# Side-chain chemistry at an antibody interface with a Roseiflexus kinase

An antibody at this site must cover the nonpolar faces of helices, meet a strand rich in polar groups, and accommodate both positive and negative charges. The target is a putative anti-sigma regulatory factor and serine/threonine protein kinase from Roseiflexus, possibly a single domain of it. All structures here are predicted, and every statement about binding rests on computation rather than measurement.

Target sequence: MHTFMPDTQHIHVASGYDVVLVRQHVRQMARESGFTLPLQARMTAVVSEIARMALDHHWNADFTFRRITHRGYNEIEVLCRSDCMRRDQESVAGLLHDVQALIGDGTLVVNQHIGQLTIRFHA

Starting antibody Fv: VH: QVQLLQSGAELVRPGASVTLSCKASGYTFTDYHIHWVKQTPVRGLDWIGAFSPKLGVAASNQKVKGRAILTADKSSSTAYMELRSLTSEDSAVYYCTRTNPFDYNPVWGTGTTVTVSS VL: DVLMTQTPLSLPVSLGGQASISCRSSQSFLGGNRYKLLEWYLQKPGQSPKLLIYKLSNRASGVPDRFSGSGSGTDFTLKISRVETEDLGVYYCFQRGYDYPTFGGGTKLEIK

This is the structural model for those sequences.
């Protein structure tokens, strides 16, 4: 594969096909960053569930994708931003409960007052 | 003036492949996803898939089962759909359309007629 | 896959009359709001489709207020008051709430 992978990319999620595009993009980034197949599946599932929640609750969320290269490993960061999510504390709590087991040794950070979720996984 | 100019009519044999083009002008190409829609008299409009020029990824419906390859060339602002392993059921008019969730002002291409004939 | 069923398939109407087009989705909802991602398109003879209604009930730019969309759950309706000759053509409902967006089969609006 002869590809240049931009360090930061962005998509707005407002339709069902946007969730599919997010899912495809995260899977591709994880594969190209050297993630194992189980880790690719876990990260894809977490990010897809966040995108699905954003669609179900009309958050009009913006997703930003970043690959961070460290010495000896790669990290993928996904930011989900929404003004509507800032005011939807119950949905965020439910989401955290639903994806907790899939996070594993990754991180999910909630910055509720600015309406931001930050997801990080590393190889 | 925003326009999507589609390639001309295609007459192809069963089992062959065809590549349809959709040249965009009048806007920033990477700001919009490109969708492809099939139309026949019997079934009406049928969504085939979407491509994000910004992300370089596609989504397509199950009916095409990986036969549709959606791509784009950013330097020429042109989206492409390759359809492989054509059958008579692929005879249709194919539209490209750009959509963006922020402005709800979709623009449709002029359509390309594909005829698959033995 | 979400099947969108439109009725009627053909709708003859008098000029100045009222038209009502029904669209029903096959998807069973468990508390979701995705049904609101419903659109209506009009395709006039020899033209590409044009958006009329988005997000269930919002009129697209330049669409007269005699067009209205409504619905909830699985049942959706487009109403056209005082039908004019420029309204003739095929109407499609379209959902984009699920992974694979789908069109209804179409309803041809024509003069009696």
């Amino acid at each position: 594969m002869h590809t240049f992978m931009p360090d930061t990319q962005h998509i707005h999620v407002a339709s069902g096909y946007d969730v599919v595009l997010v899912r495809q993009h995260v899977r591709q980034m994880a594969r190209e960053s050297g993630f194992t197949l189980p880790l690719q599946a876990r990260m894809t599932a977490v990010v897809s569930e966040i995108a699905r929640m954003a669609l179900d609750h009309h958050w009009n969320a913006d997703f930003t994708f970043r690959r961070i290269t460290h010495r000896g490993y790669n990290e993928i960061e996904v930011l989900c931003r929404s003004d509507c999510m800032r005011r939807d504390q119950e949905s965020v709590a439910g989401l955290l409960h639903d994806v907790q087991a899939l996070i594993g040794d990754g991180t999910l950070v909630v910055n509720q007052h600015i309406g931001q979720l930050t997801i990080r996984f590393h190889a | 003036q925003v326009q999507l100019l589609q390639s001309g009519a295609e007459l192809v044999r069963p089992g062959a492949s065809v590549t349809l083009s959709c040249k965009a002008s009048g806007y920033t190409f990477t700001d919009y996803h490109i969708h492809w829609v099939k139309q026949t008299p019997v079934r009406g409009l049928d969504w085939i898939g979407a491509f994000s020029p910004k992300l370089g990824v596609a989504a397509s419906n199950q009916k095409v089962k990986g036969r549709a390859i959606l791509t784009a060339d950013k330097s020429s602002s042109t989206a492409y759909m390759e359809l492989r392993s054509l059958t008579s059921e692929d005879s249709a008019v194919y539209y490209c359309t750009r959509t963006n969730p922020f402005d709800y002002n979709p623009v449709w291409g002029t359509g390309t007629t594909v005829t698959v004939s033995s | 896959d979400v099947l969108m069923t439109q009725t009627p398939l053909s709708l003859p109407v008098s000029l100045g009359g009222q038209a009502s087009i029904s669209c029903r989705s096959s998807q069973s909802f468990l508390g979701g709001n995705r049904y609101k991602l419903l659109e209506w398109y009009l395709q006039k003879p020899g033209q590409s489709p044009k958006l009329l209604i988005y997000k269930l009930s919002n009129r697209a730019s330049g669409v007269p207020d005699r067009f209205s969309g409504s619905g909830s759950g699985t049942d959706f309706t487009l109403k056209i008051s005082r039908v004019e000759t420029e309204d003739l053509g095929v109407y499609y409902c379209f959902q984009r709430g699920y992974d694979y967006p789908t069109f209804g089969g179409g309803t041809k609006l024509e003069i009696k």

HC and LC mark heavy- and light-chain residues, numbered sequentially along each chain; residues with no chain label belong to the target. Each variant is compared with the working design, the best so far.

Initially, HC H33, L55 and V57 cover a patch formed by target I11, L21 and H25, while HC P101 and F102 meet H12. LC R96 hydrogen-bonds to S15 and G16, and salt bridges join LC D99 to R23 and LC R34 to D56.

## LC D99E

LC D99E leaves predicted affinity about the same. This CDR-L3 aspartate rests against target V20 and pairs with R23. The longer glutamate keeps both interactions and also reaches R52, but the added salt bridge brings no evident benefit. Aspartate stays.

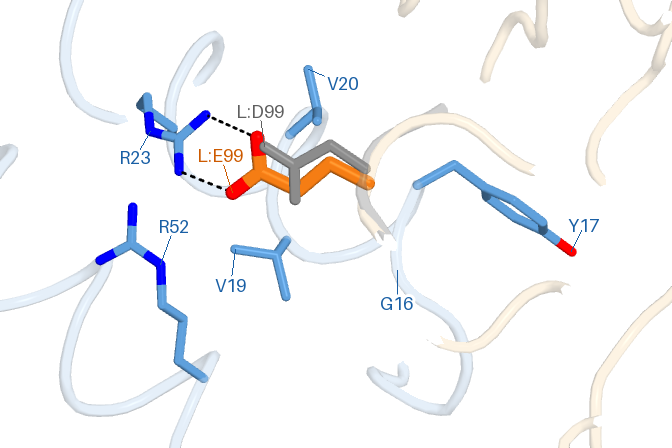
LC D99E near target V20, R23 and R52, with the old side chain gray, the new one orange and target residues blue. Dashes in these pictures mark polar contacts in a single prediction; the description keeps to bonds found in a majority of the models.

## HC F102L

HC F102L makes no appreciable difference to predicted binding. Phenylalanine and leucine both lie against target H12 from CDR-H3, suggesting that this contact does not require an aromatic ring. The working design keeps phenylalanine.

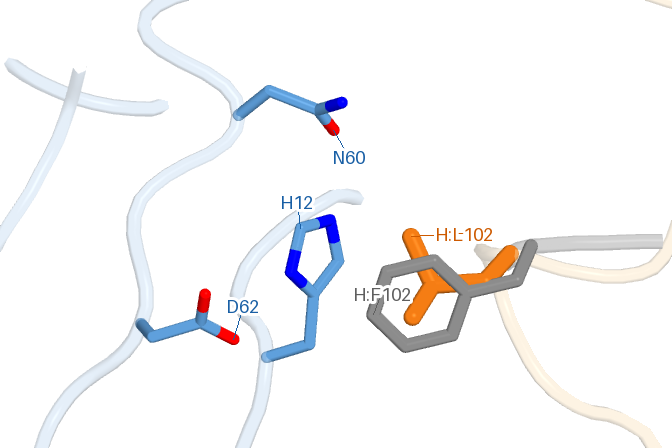
HC F102L with target H12, N60 and D62.

## LC N33Y

LC N33Y is predicted to boost binding. In CDR-L1, asparagine touches target H58 and forms a backbone hydrogen bond with it. Tyrosine still touches H58, adds packing against D56, and instead bonds backbone to backbone with D56. The broad ring may seat the loop better against this helix end. The change is carried forward.

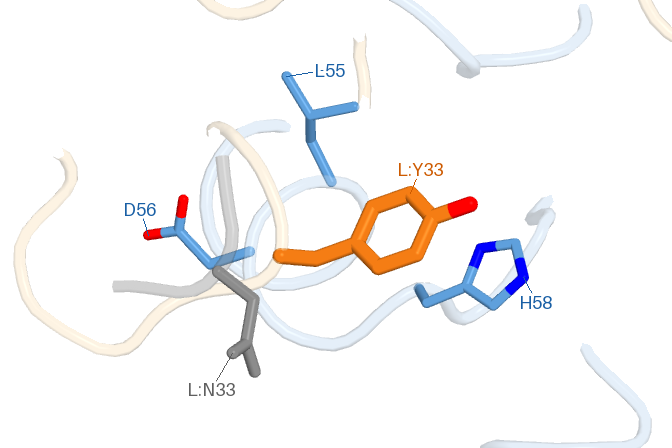
LC N33Y with target L55, D56 and H58.

## HC Y104H

HC Y104H gives a predicted gain. Neither residue at this CDR-H3 position has a persistent contact with the target, so the contacts do not explain the result. An indirect effect on loop shape is possible. Histidine joins the working design.

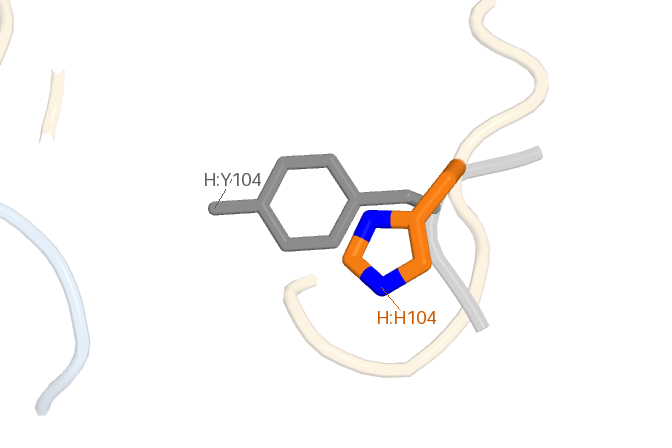
HC Y104H, with no target residue close enough to be drawn.

## LC D99E with LC Y33 and HC H104 in place

On this background, LC D99E is again neutral for predicted binding. Aspartate now pairs with both target R23 and R52 while touching V20, and glutamate reproduces that pattern, although HC A59 loses contact with L21. Either acid seems to suit these arginines, and aspartate remains.

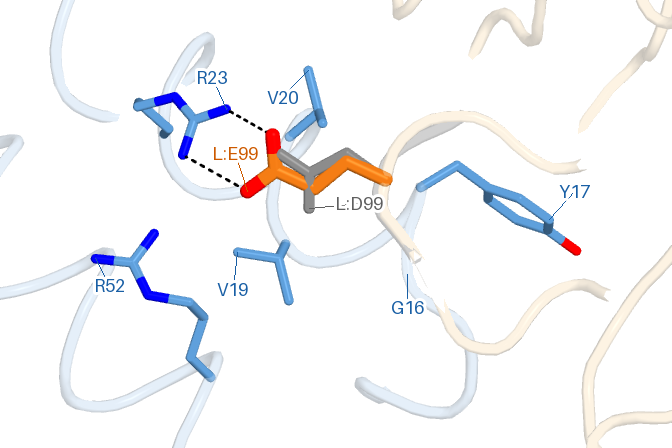
LC D99E with target V20, R23 and R52.

## HC L55F

HC L55F is expected to hurt binding. The CDR-H2 leucine nestles against target Q9, I11 and H25, and phenylalanine extends this to H10 and F65. However, HC H33 loses I11, and HC K54 loses a backbone hydrogen bond to Q9 that the working design now makes. The ring probably wins its contacts by displacing its neighbors. Leucine is retained.

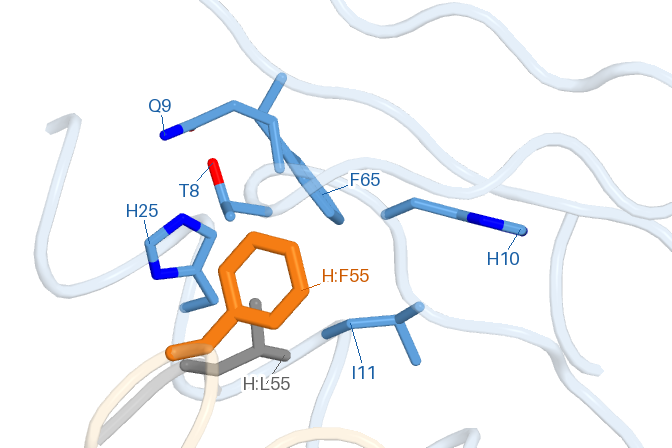
HC L55F among target Q9, H10, I11, H25 and F65.

## HC L55Y

HC L55Y produces a large predicted loss. Tyrosine keeps leucine's contacts with target I11 and H25, leans on H10, and hydrogen-bonds to the backbone of Q9 and H10. The neighboring interactions lost with phenylalanine disappear again, as does the contact of HC A59 with L21. Both rings appear too bulky here, and the hydroxyl does not compensate. The variant is set aside.

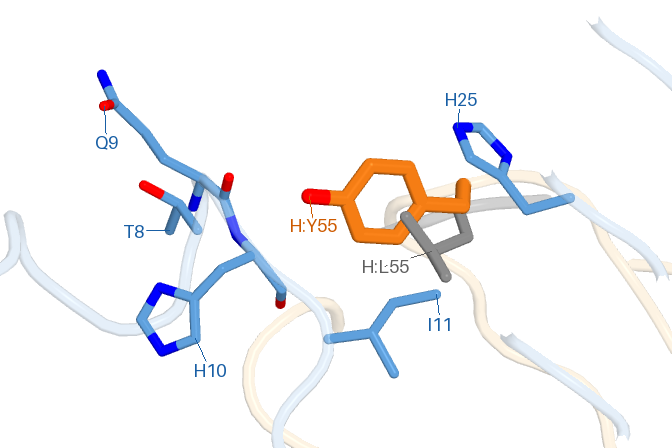
HC L55Y among target Q9, H10, I11 and H25.

## LC L37D

Predicted affinity is far lower with LC L37D. The CDR-L1 leucine lies against target L55, whereas aspartate only grazes A14; elsewhere, LC Y33 gains a backbone hydrogen bond to H58. A likely cost is placing a carboxylate in nonpolar surroundings, where it sheds water without finding a positive partner. Leucine stays.

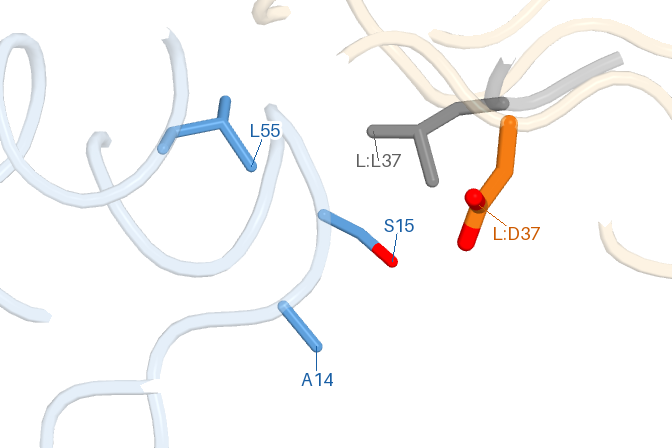
LC L37D with target A14, S15 and L55.

## HC P101Y

HC P101Y is predicted to diminish binding sharply. Tyrosine preserves proline's packing against target H12 and A14 and adds a hydrogen bond to N60, but the backbone bond between HC K54 and Q9 is lost. Proline's compact ring may hold CDR-H3 in a shape that tyrosine cannot maintain. Proline is kept.

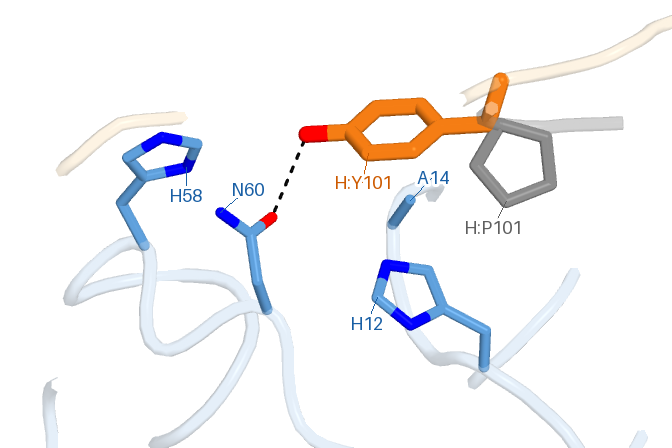
HC P101Y with target H12, A14, H58 and N60.

## LC G32D

With LC G32D, predicted binding is essentially unchanged. Glycine and aspartate both merely brush target D56, so this CDR-L1 position seems peripheral. LC L37 loses contact with target L55 without evident penalty, which suggests that the poor result of LC L37D involves more than that lost contact. Glycine remains.

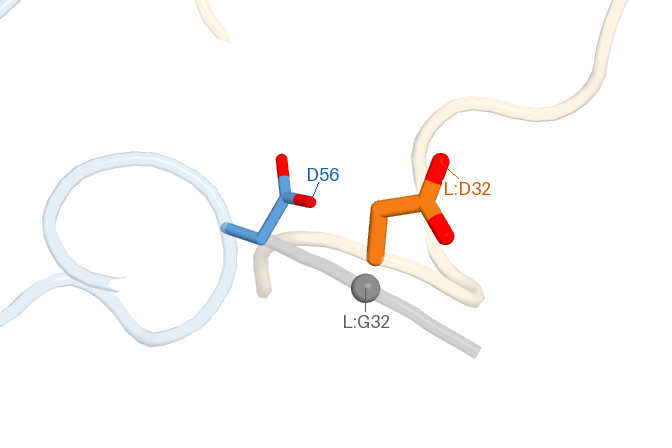
LC G32D beside target D56.

## HC K54E

Predicted affinity is higher with HC K54E. The CDR-H2 lysine lies along target H10 and hydrogen-bonds to it, besides making a backbone bond to Q9. Glutamate keeps the Q9 bond and engages the backbone of H10 instead, while the contact of LC L37 with target L55 lapses. A carboxylate can accept a hydrogen bond from a backbone amide, as lysine's side chain cannot, and may therefore suit this strand better. The change is adopted.

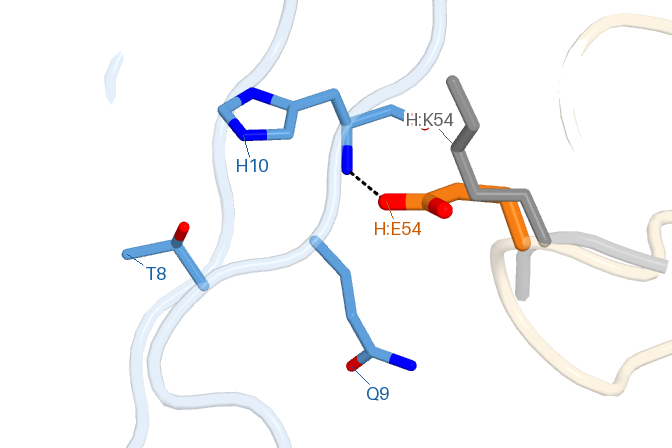
HC K54E with target T8, Q9 and H10.

## HC A59W

HC A59W is expected to hurt binding severely. The CDR-H2 alanine sits against target V20 and L21. The variant yields no reliable model of the complex, so its contacts are unknown, but an indole plausibly cannot fit where a methyl group meets the helix. Alanine is retained.

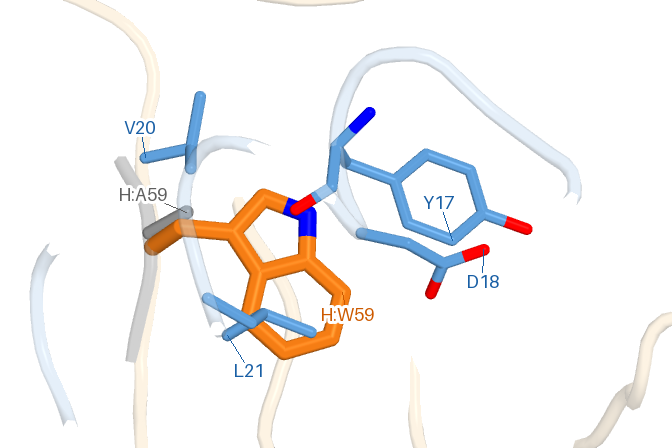
HC A59W laid onto the earlier design's pose, with target Y17, D18, V20 and L21.

## HC F102L with LC Y33, HC H104 and HC E54 in place

HC F102L once more has no clear effect on predicted affinity. Leucine again replaces phenylalanine against target H12, so the tolerance holds in both backgrounds. Phenylalanine stays.

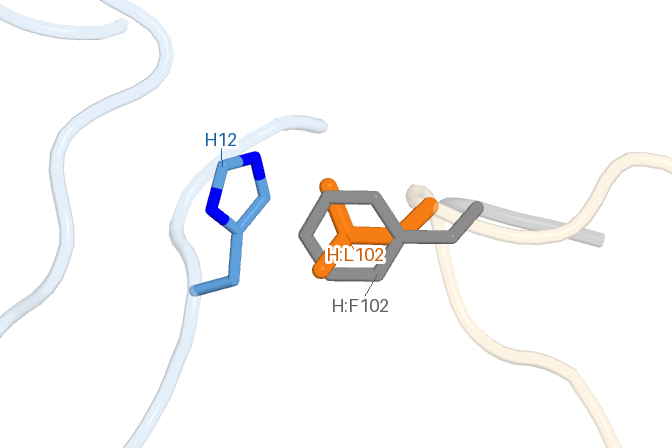
HC F102L beside target H12.

## LC R34K

LC R34K neither raises nor lowers predicted binding appreciably. Both CDR-L1 side chains pair with target D56 and sit near the like charge of R52, and in the variant LC D99 regains its salt bridge to R52. Either base seems adequate, and arginine remains.

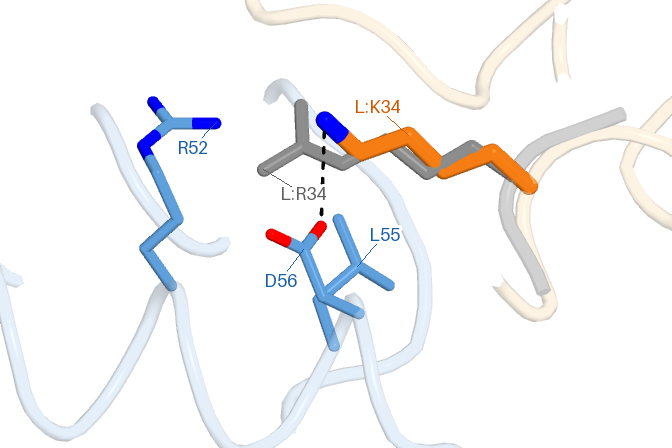
LC R34K with target R52, L55 and D56.

## The resulting design

The best design combines LC N33Y, HC Y104H and HC K54E. Its predicted affinity is far higher than that of the starting antibody, and its interface is modelled with confidence.

Final sequence: VH: QVQLLQSGAELVRPGASVTLSCKASGYTFTDYHIHWVKQTPVRGLDWIGAFSPELGVAASNQKVKGRAILTADKSSSTAYMELRSLTSEDSAVYYCTRTNPFDHNPVWGTGTTVTVSS VL: DVLMTQTPLSLPVSLGGQASISCRSSQSFLGGYRYKLLEWYLQKPGQSPKLLIYKLSNRASGVPDRFSGSGSGTDFTLKISRVETEDLGVYYCFQRGYDYPTFGGGTKLEIK

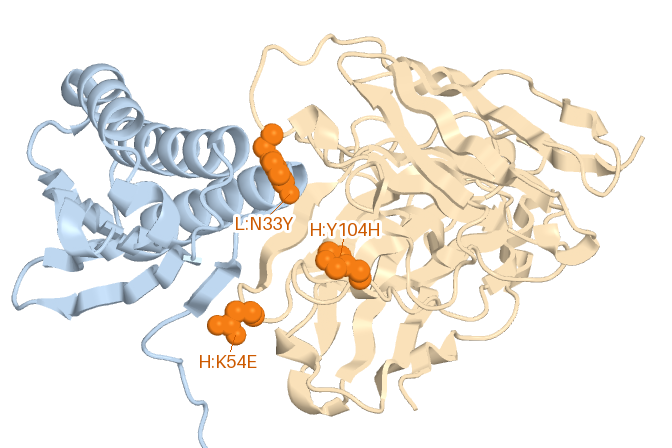
The final complex, with the target pale blue, the antibody pale orange and side chains that differ from the start as orange spheres.

## What the target asks of a binder

The predictions favor compact nonpolar side chains at the center: leucine at HC 55 against target I11, H25 and F65, alanine at HC 59 against V20 and L21, and proline at HC 101 against H12 and A14. Around them, they favor glutamate at HC 54 for the Q9–H10 backbone, tyrosine at LC 33 beside D56 and H58, and histidine at HC 104, for reasons that remain unclear.

Other positions allow some latitude: either acid at LC 99 facing R23, either lysine or arginine at LC 34 facing D56, and leucine or phenylalanine at HC 102. HC H33, H35, S52 and V57 and LC R96 and P101 also carry the modelled interface, but their alternatives are untested.

The predictions disfavor aspartate at LC 37 and bulky aromatic rings at HC 55, 59 and 101, even where a ring adds contacts of its own.